Interviewer: What is the target, and where does the binder sit on it?

Designer: It is a tail assembly chaperone from Rhizobiaceae, or possibly one domain of it. The site is mostly helical, with exposed hydrophobic side chains among charged ones. All structures and binding effects here are predicted by computation, not measured.

Interviewer: The target sequence is: MTFKLFSELTFPWPVKVMEPDPAKPGRHILREFEVTFAILPPERIQASRDARLAILKKMDRKIVGEDGAEEPLGLDELKLIQAELEEHDKGAVQDVVRGWSKIVDADDGDKPIPFTDATFRALYAIERVKVGLLNAYEEAISQDRARLKN

The starting design, a 93-residue minibinder, is: MSDDLTLQEKVAYFLANGGKAAALAEFTAKYLRDPAHSQAGFLVAVIELLAENPEARREFLRELEEDDTDDPIDKEINRILANAVRSVARARR

Computed backbone of the complex, before any changes:
């Protein structure tokens, strides 16, 4: 029996998307597509978490202003920090995705939508798809964290 | 009726109907720890409503301070969140 060493291991993972059911007003239906995730080295996962914490620390108002006074955090600055967190999270998901399948363009003859940076951004901009991707990412990270601790 | 509520309205309804600010503190800290629990606008919605509700704010802050987690990252997140809640309330909307 031969152990095969790959430079990068990947695995398929389902992405579940809740969509309104056009046939049943007020009801939702679960749709699926599939992504291919990469297994990242633990140090890259930790670096991503450290970068996220650094963004969160911008809410820590121990900051001394130009005249030595502490400046309170306003709601406008909090909104900017939240946008930065959301941009970081998009990048974190994008960094681990290597492809997808079972996504078609219903407006163009059900042609498969290729995986590109532009199509990733377009799908991620759809809130219900973003939620599905983030949930799938958490599931994959949680499985990998349990593997690493065992 | 409730399906059309914004996230801010859902949080305000929760608090007005006897929901515990301690439970909201726990959910918010989990959101900050793990990006997979991200909901658009949740952090802003929570902190903005706490700026307008001093009783809920006190309970929220007490839960963060009384959390006896041993995880140093969880402790740091609780401290950061508590400071943000205090700071936004001080700045006044």
């Amino acid at each position: 029996m031969t152990f095969k060493l790959f430079s990068e291991l990947t695995f398929p993972w389902p992405v579940k998307v809740m969509e309104p059911d056009p046939a049943k007003p007020g009801r939702h239906i679960l749709r699926e597509f599939e992504v291919t995730f990469a297994i990242l080295p633990p140090e890259r996962i930790q670096a991503s978490r450290d970068a996220r914490l650094a963004i969160l620390k911008k809410m820590d108002r121990k900051i001394v202003g130009e005249d030595g006074a502490e400046e309170p955090l306003g709601l406008d600055e909090l909104k900017l920090i939240q946008a930065e967190l959301e941009e970081h999270d998009k990048g974190a998901v994008q960094d681990v995705v290597r492809g997808w399948s079972k996504i078609v363009d219903a407006d163009d003859g059900d042609k498969p939508i290729p995986f590109t940076d532009a199509t990733f951004r377009a799908l991620y901009a759809i809130e219900r798809v973003k939620v599905g991707l983030l949930n799938a990412y958490e599931e994959a990270i949680s499985q990998d964290r349990a593997r690493l601790k065992n | 009726m409730s399906d059309d509520l914004t996230l801010q309205e859902k949080v305000a309804y929760f608090l007005a109907n006897g929901g515990k600010a301690a439970a909201l503190a726990e959910f918010t800290a989990k959101y900050l720890r793990d990006p997979a629990h991200s909901q658009a606008g949740f952090l802003v919605a929570v902190i903005e409503l706490l700026a307008e509700n001093p009783e809920a704010r006190r309970e929220f802050l007490r839960e963060l301070e009384e959390d006896d987690t041993d995880d140093p990252i969880d402790k740091e997140i609780n401290r950061i969140l508590a400071n943000a809640v205090r700071s936004v309330a001080r700045a006044r909307r």

How do they meet?

Designer: The binder's helix 4 lays L43, V44 and I47 around target L78. On its helix 6, I80 and A84 rest against target M59, while helix 3 reaches target R52 and L56.

Interviewer: Does the binder change Q39→K hurt or help binding?

Designer: Neither, by prediction, so it is not kept. Q39 sits in a loop with no lasting target contact, and lysine only grazes target K130, V131 and N135. Little is lost or gained.

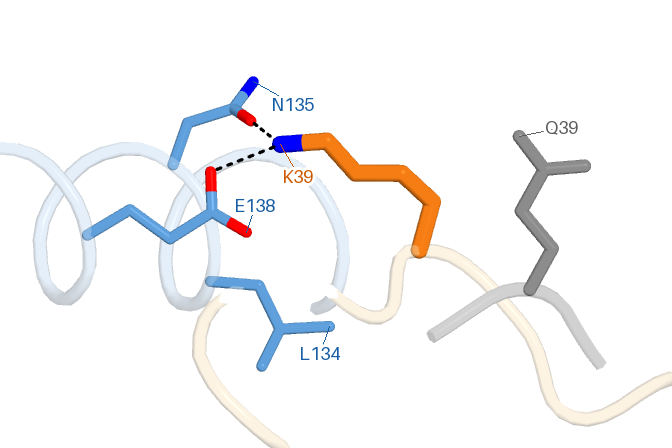
Q39→K, with the old side chain gray, the new one orange, and target L134, N135 and E138 blue. Throughout, dashed lines are the polar contacts of just the one model drawn; the text goes by what most predictions agree on, which may be fewer bonds.

Interviewer: Is A40→P an upgrade?

Designer: No, more of a predicted sidegrade. This helix 4 alanine skims target Q82, E86, E127 and K130. Proline settles against E86, while binder A91 leaves target P72. The starting sequence remains the working design.

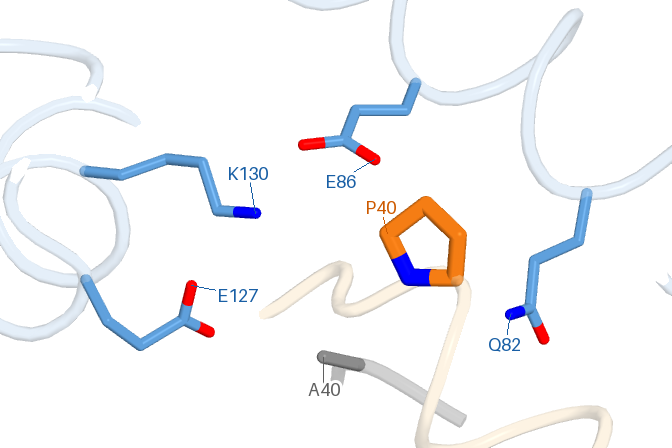
A40→P beside target Q82, E86, E127 and K130.

Interviewer: Is the L32→R variant a weaker or stronger partner?

Designer: Weaker, the prediction suggests, and it is dropped. L32, in helix 3, leans on target L56 and makes a backbone hydrogen bond to target R52. Arginine holds neither, and the pose shifts. A positive charge plausibly suits that leucine and arginine pair poorly.

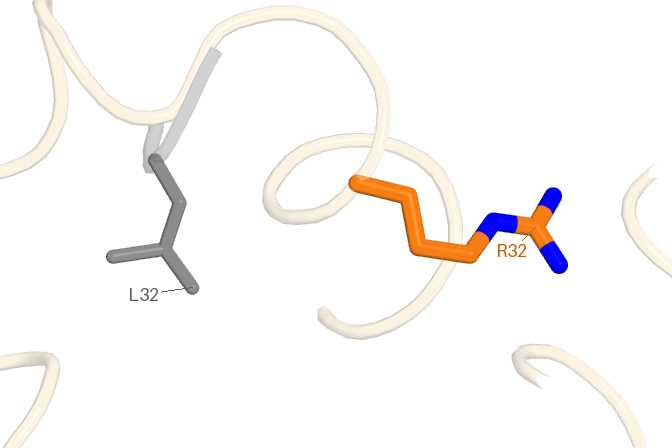
L32→R, with the old binder laid onto the new pose and no target residue near enough to draw.

Interviewer: Does V44→N/I77→V help or hurt?

Designer: It hurts predicted binding badly and is discarded. V44, in helix 4, nestles among target L78, K79 and Q82, whereas I77, in helix 6, only brushes target L53. The variant has no reliable placement. Polar asparagine in a greasy contact is a likely cause, but this trial cannot separate the changes.

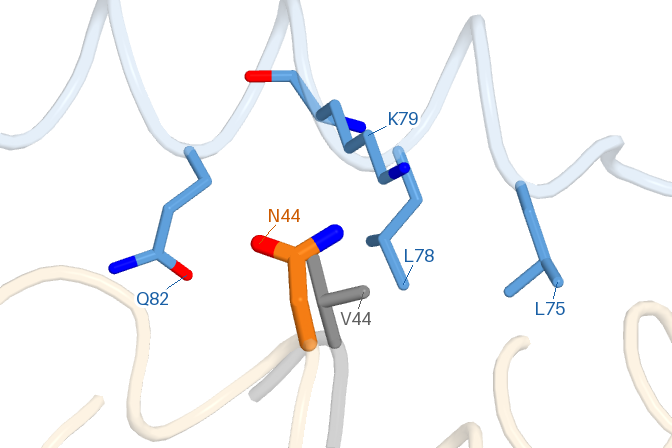
V44→N among target L75, L78, K79 and Q82.

Interviewer: Would P35→L count as an upgrade?

Designer: Yes, a predicted upgrade, and it becomes the working design. P35, in helix 3, touches target D89, yet leucine has no steady partner. The binder shifts, so that its A36 gains a backbone hydrogen bond to target R52 and its Q39 engages target V131, while its L32 lets go of R52 and L56. Removing proline may free the backbone to sit differently; leucine's own contacts explain nothing.

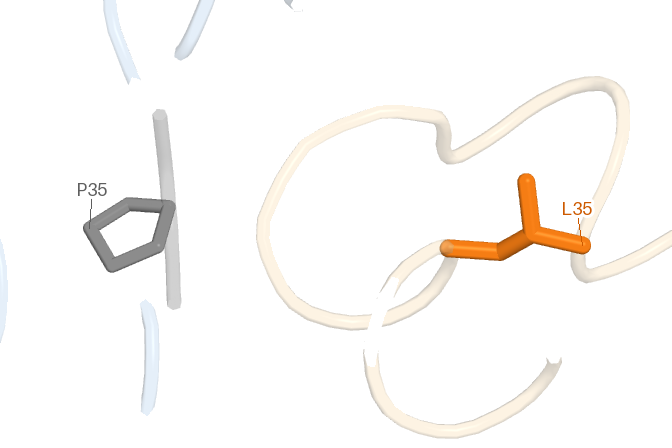
P35→L, with the old binder laid onto the new pose and no target residue within drawing range.

Interviewer: Does I80→H make a weaker or stronger partner?

Designer: Far weaker, as modelled, so isoleucine stays. From helix 6, I80 fits against target L56, K57 and D60. With histidine, no dependable pose emerges. A flat, polar ring probably cannot replace a branched hydrocarbon against leucine and the carbon stem of lysine.

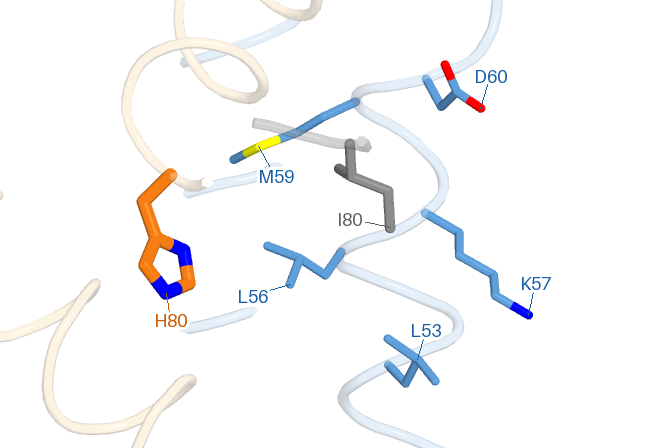
I80→H laid onto the earlier pose, with target L53, L56, K57, M59 and D60.

Interviewer: What does E48→F do for binding, hurt or help?

Designer: It is predicted to hurt and is left behind. E48, in helix 4, touches target L75 and forms a salt bridge with target K79. Phenylalanine reaches L75 and L78 but forfeits the bridge, and binder V44 and I47 lose K79 and L78 respectively. The ring may crowd neighbours that already cover this patch.

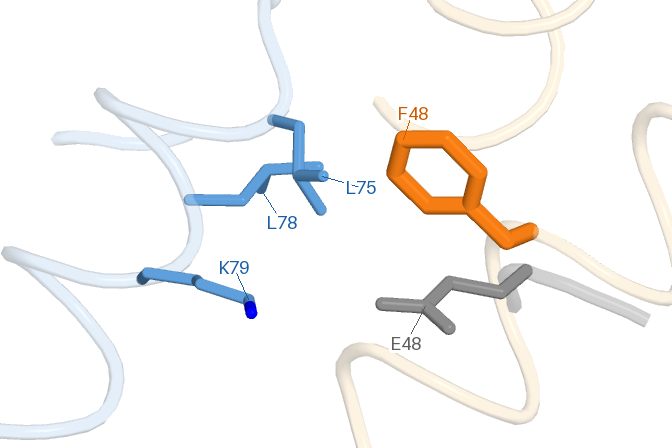
E48→F near target L75, L78 and K79.

Interviewer: Is A84→E an upgrade?

Designer: No, a large computed downgrade, so alanine stays. A84, in helix 6, lies against target M59, and the glutamate variant cannot be placed with any certainty. I infer that this spot has little tolerance for extra bulk, charge or both.

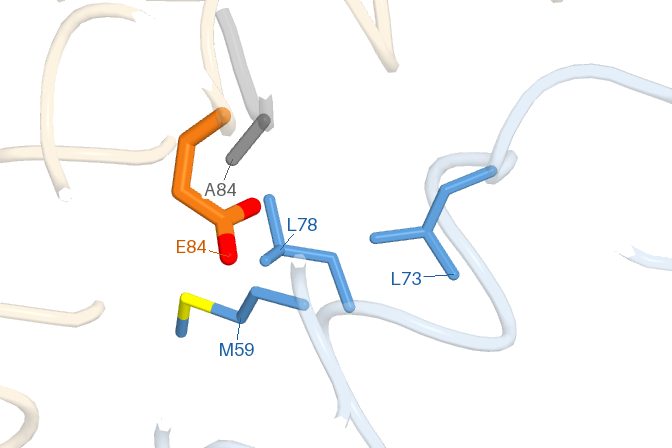
A84→E laid onto the earlier pose, with target M59, L73 and L78.

Interviewer: Is the Q39→E variant weaker or stronger?

Designer: Weaker, it appears from the prediction, and it is not kept. In the working design, Q39 now touches target V131 and L134, and hydrogen bonds to N135 and the V131 backbone. Glutamate loses these contacts and lies near target E127 as the pose shifts. Its side chain cannot donate a hydrogen bond, and like charges probably add a penalty.

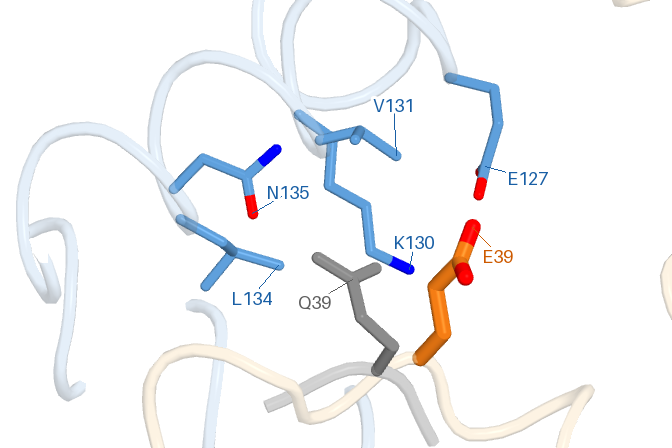
Q39→E with target E127, K130, V131, L134 and N135.

Interviewer: With P35→L in place, does A40→P hurt or help?

Designer: It helps predicted binding and joins the working design. Alanine touches target L85, while proline spans L85, E86 and D89. Binder G41 and L43 gain backbone hydrogen bonds to target Q82, though some polar contacts go, including binder E48's salt bridge. Proline often suits the start of a helix, and the same change was neutral earlier, so its value seems to depend on the pose that P35→L brings.

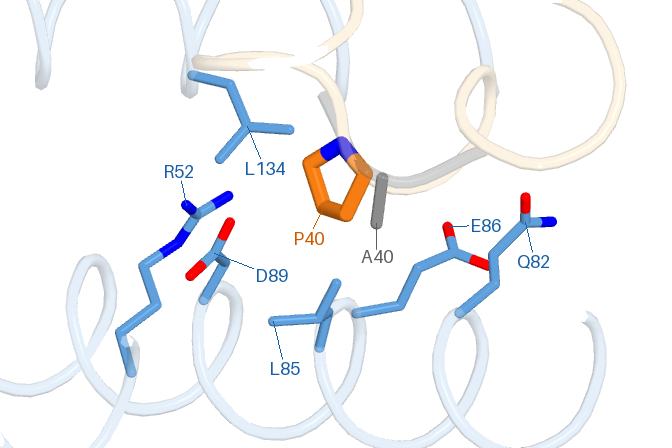
A40→P with target R52, Q82, L85, E86, D89 and L134.

Interviewer: Is L15→Q/L43→E an upgrade?

Designer: No, a steep predicted downgrade, and both are dropped. L15, in helix 1, rests on target E127, which glutamine hardly reaches. In helix 4, L43 meets target M59 and makes a backbone hydrogen bond to Q82; glutamate instead touches target L56 and forms a salt bridge with R52. Binder P40 also loses target L85. The new bridge apparently cannot repay the lost packing, though neither change can be blamed alone.

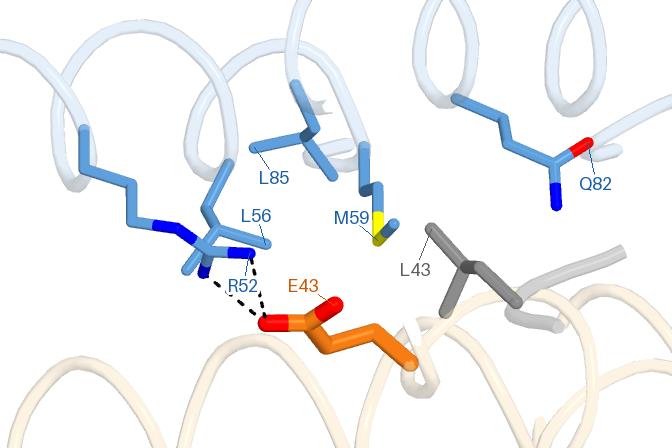
L43→E among target R52, L56, M59, Q82 and L85.

Interviewer: Does S87→R give a weaker or stronger partner?

Designer: Apparently neither, as computed, so serine stays. S87, in helix 6, hydrogen bonds to the backbone of target L73. Arginine lies against L73, bonds to the target backbone at M59, R61 and E71, and pairs with E70. These extra contacts bring no clear gain, perhaps because ordering a long, flexible side chain has a cost.

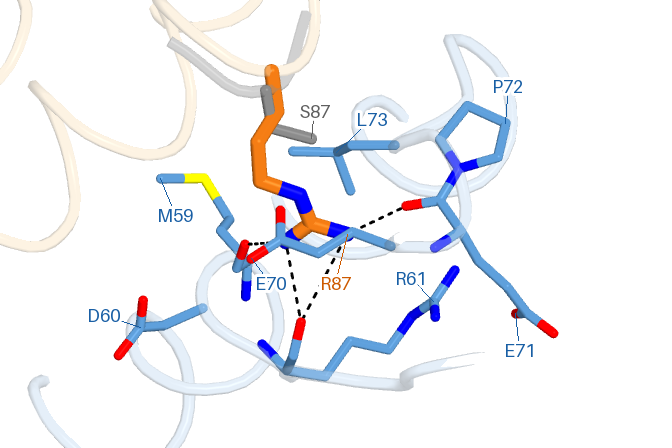
S87→R with target M59, D60, R61, E70, E71, P72 and L73.

Interviewer: On this working design, does Q39→K help or hurt?

Designer: Neither, in the prediction, and glutamine stays. Lysine gives up glutamine's hold on target V131 but keeps the L134 contact and the hydrogen bond to N135. Both side chains can donate hydrogen bonds, which may be why lysine is tolerated where glutamate is not.

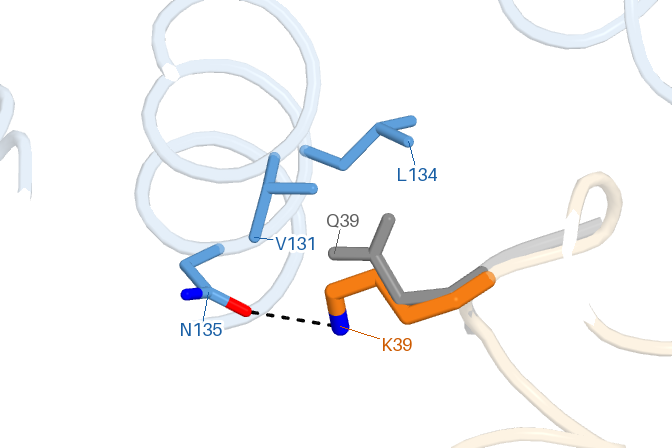
Q39→K beside target V131, L134 and N135.

Interviewer: Is G41→M an upgrade?

Designer: No, a modelled sidegrade, leaving the working design unchanged. G41, in helix 4, makes a backbone hydrogen bond to target Q82. Methionine retains it and also lies against target E86, E127, K130 and V131. That largely charged surface may offer a hydrophobic side chain little reward.

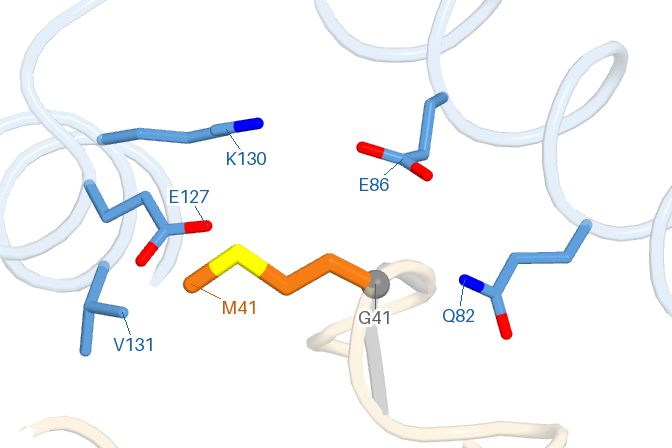
G41→M with target Q82, E86, E127, K130 and V131.

Interviewer: Is the I73→G variant a weaker or stronger partner?

Designer: Neither is expected, and isoleucine is retained. I73, in helix 6, touches target R49 and L53. Glycine scarcely reaches R49, and binder D74 loses its salt bridge to that arginine. This edge of the interface seems to bear little load.

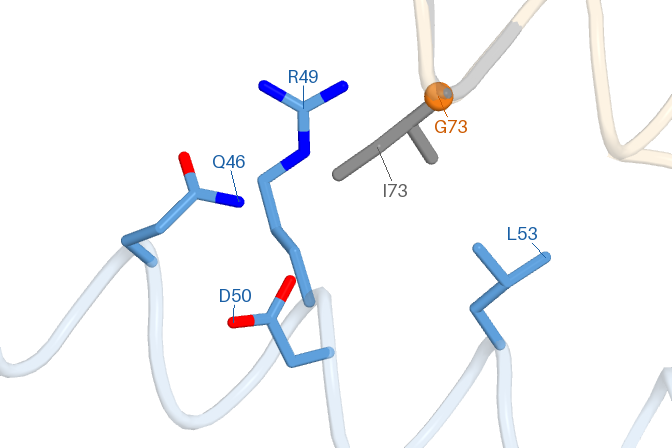
I73→G near target Q46, R49, D50 and L53.

Interviewer: Does Y31→E/G41→M hurt or help?

Designer: It helps, by prediction, and both are carried forward. Position 31, in helix 3, has no stable target contact as tyrosine or glutamate. M41 keeps glycine's backbone bond to target Q82 and adds contact with E127 and K130. Binder L15 gains target R128, while binder L43 loses its bond to Q82. Since G41→M alone is neutral, Y31→E seems to matter, by itself or in combination, but the contacts do not show how.

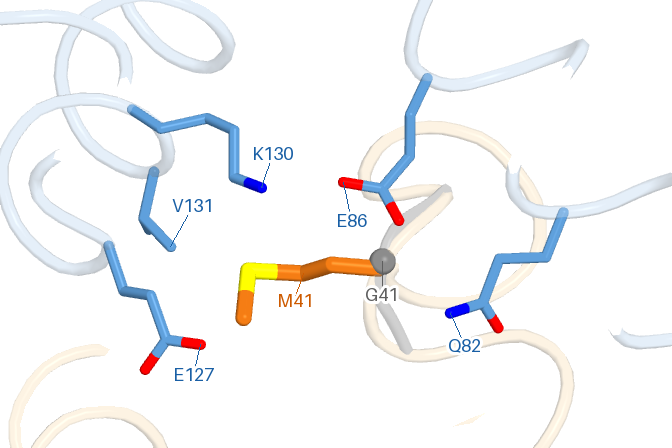
G41→M beside target Q82, E86, E127, K130 and V131.

Interviewer: Which design is best overall?

Designer: The one carrying Y31→E/P35→L/A40→P/G41→M. It is predicted to bind far better than the start, with a confidently modelled interface.

Its sequence is: MSDDLTLQEKVAYFLANGGKAAALAEFTAKELRDLAHSQPMFLVAVIELLAENPEARREFLRELEEDDTDDPIDKEINRILANAVRSVARARR

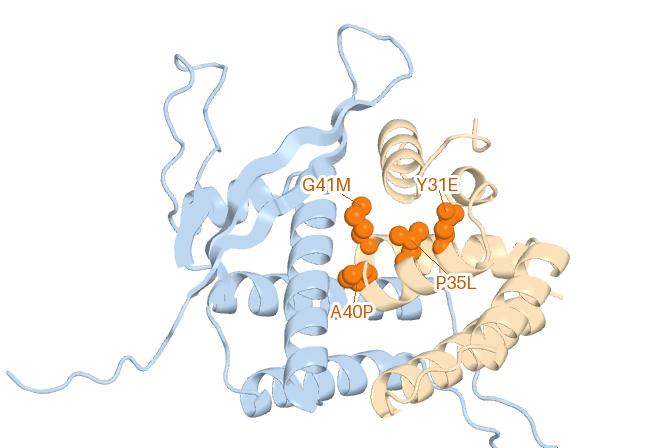
The whole final complex, target pale blue and binder pale orange, with side chains that differ from the start as orange spheres.

Interviewer: What does this target want from a binder?

Designer: The predictions favor a hydrophobic face on binder helices 4 and 6. That means a branched hydrocarbon at I80, against target L56, K57 and M59, and a small nonpolar residue at A84. They also appear to favor nonpolar L43 and V44 against target M59 and L78, though that evidence comes from paired changes.

Around that core, they favor a hydrogen bond donor at binder position 39, facing target N135, and leucine over proline at 35. With that leucine present, proline at 40 suits target L85, E86 and D89. Glutamate at 31 and methionine at 41 are favored as a pair.

They disfavor arginine at binder position 32, glutamate at 39 or 84, phenylalanine at 48 and histidine at 80. Positions 73 and 87 look tolerant, and adding contacts does not by itself improve predicted binding.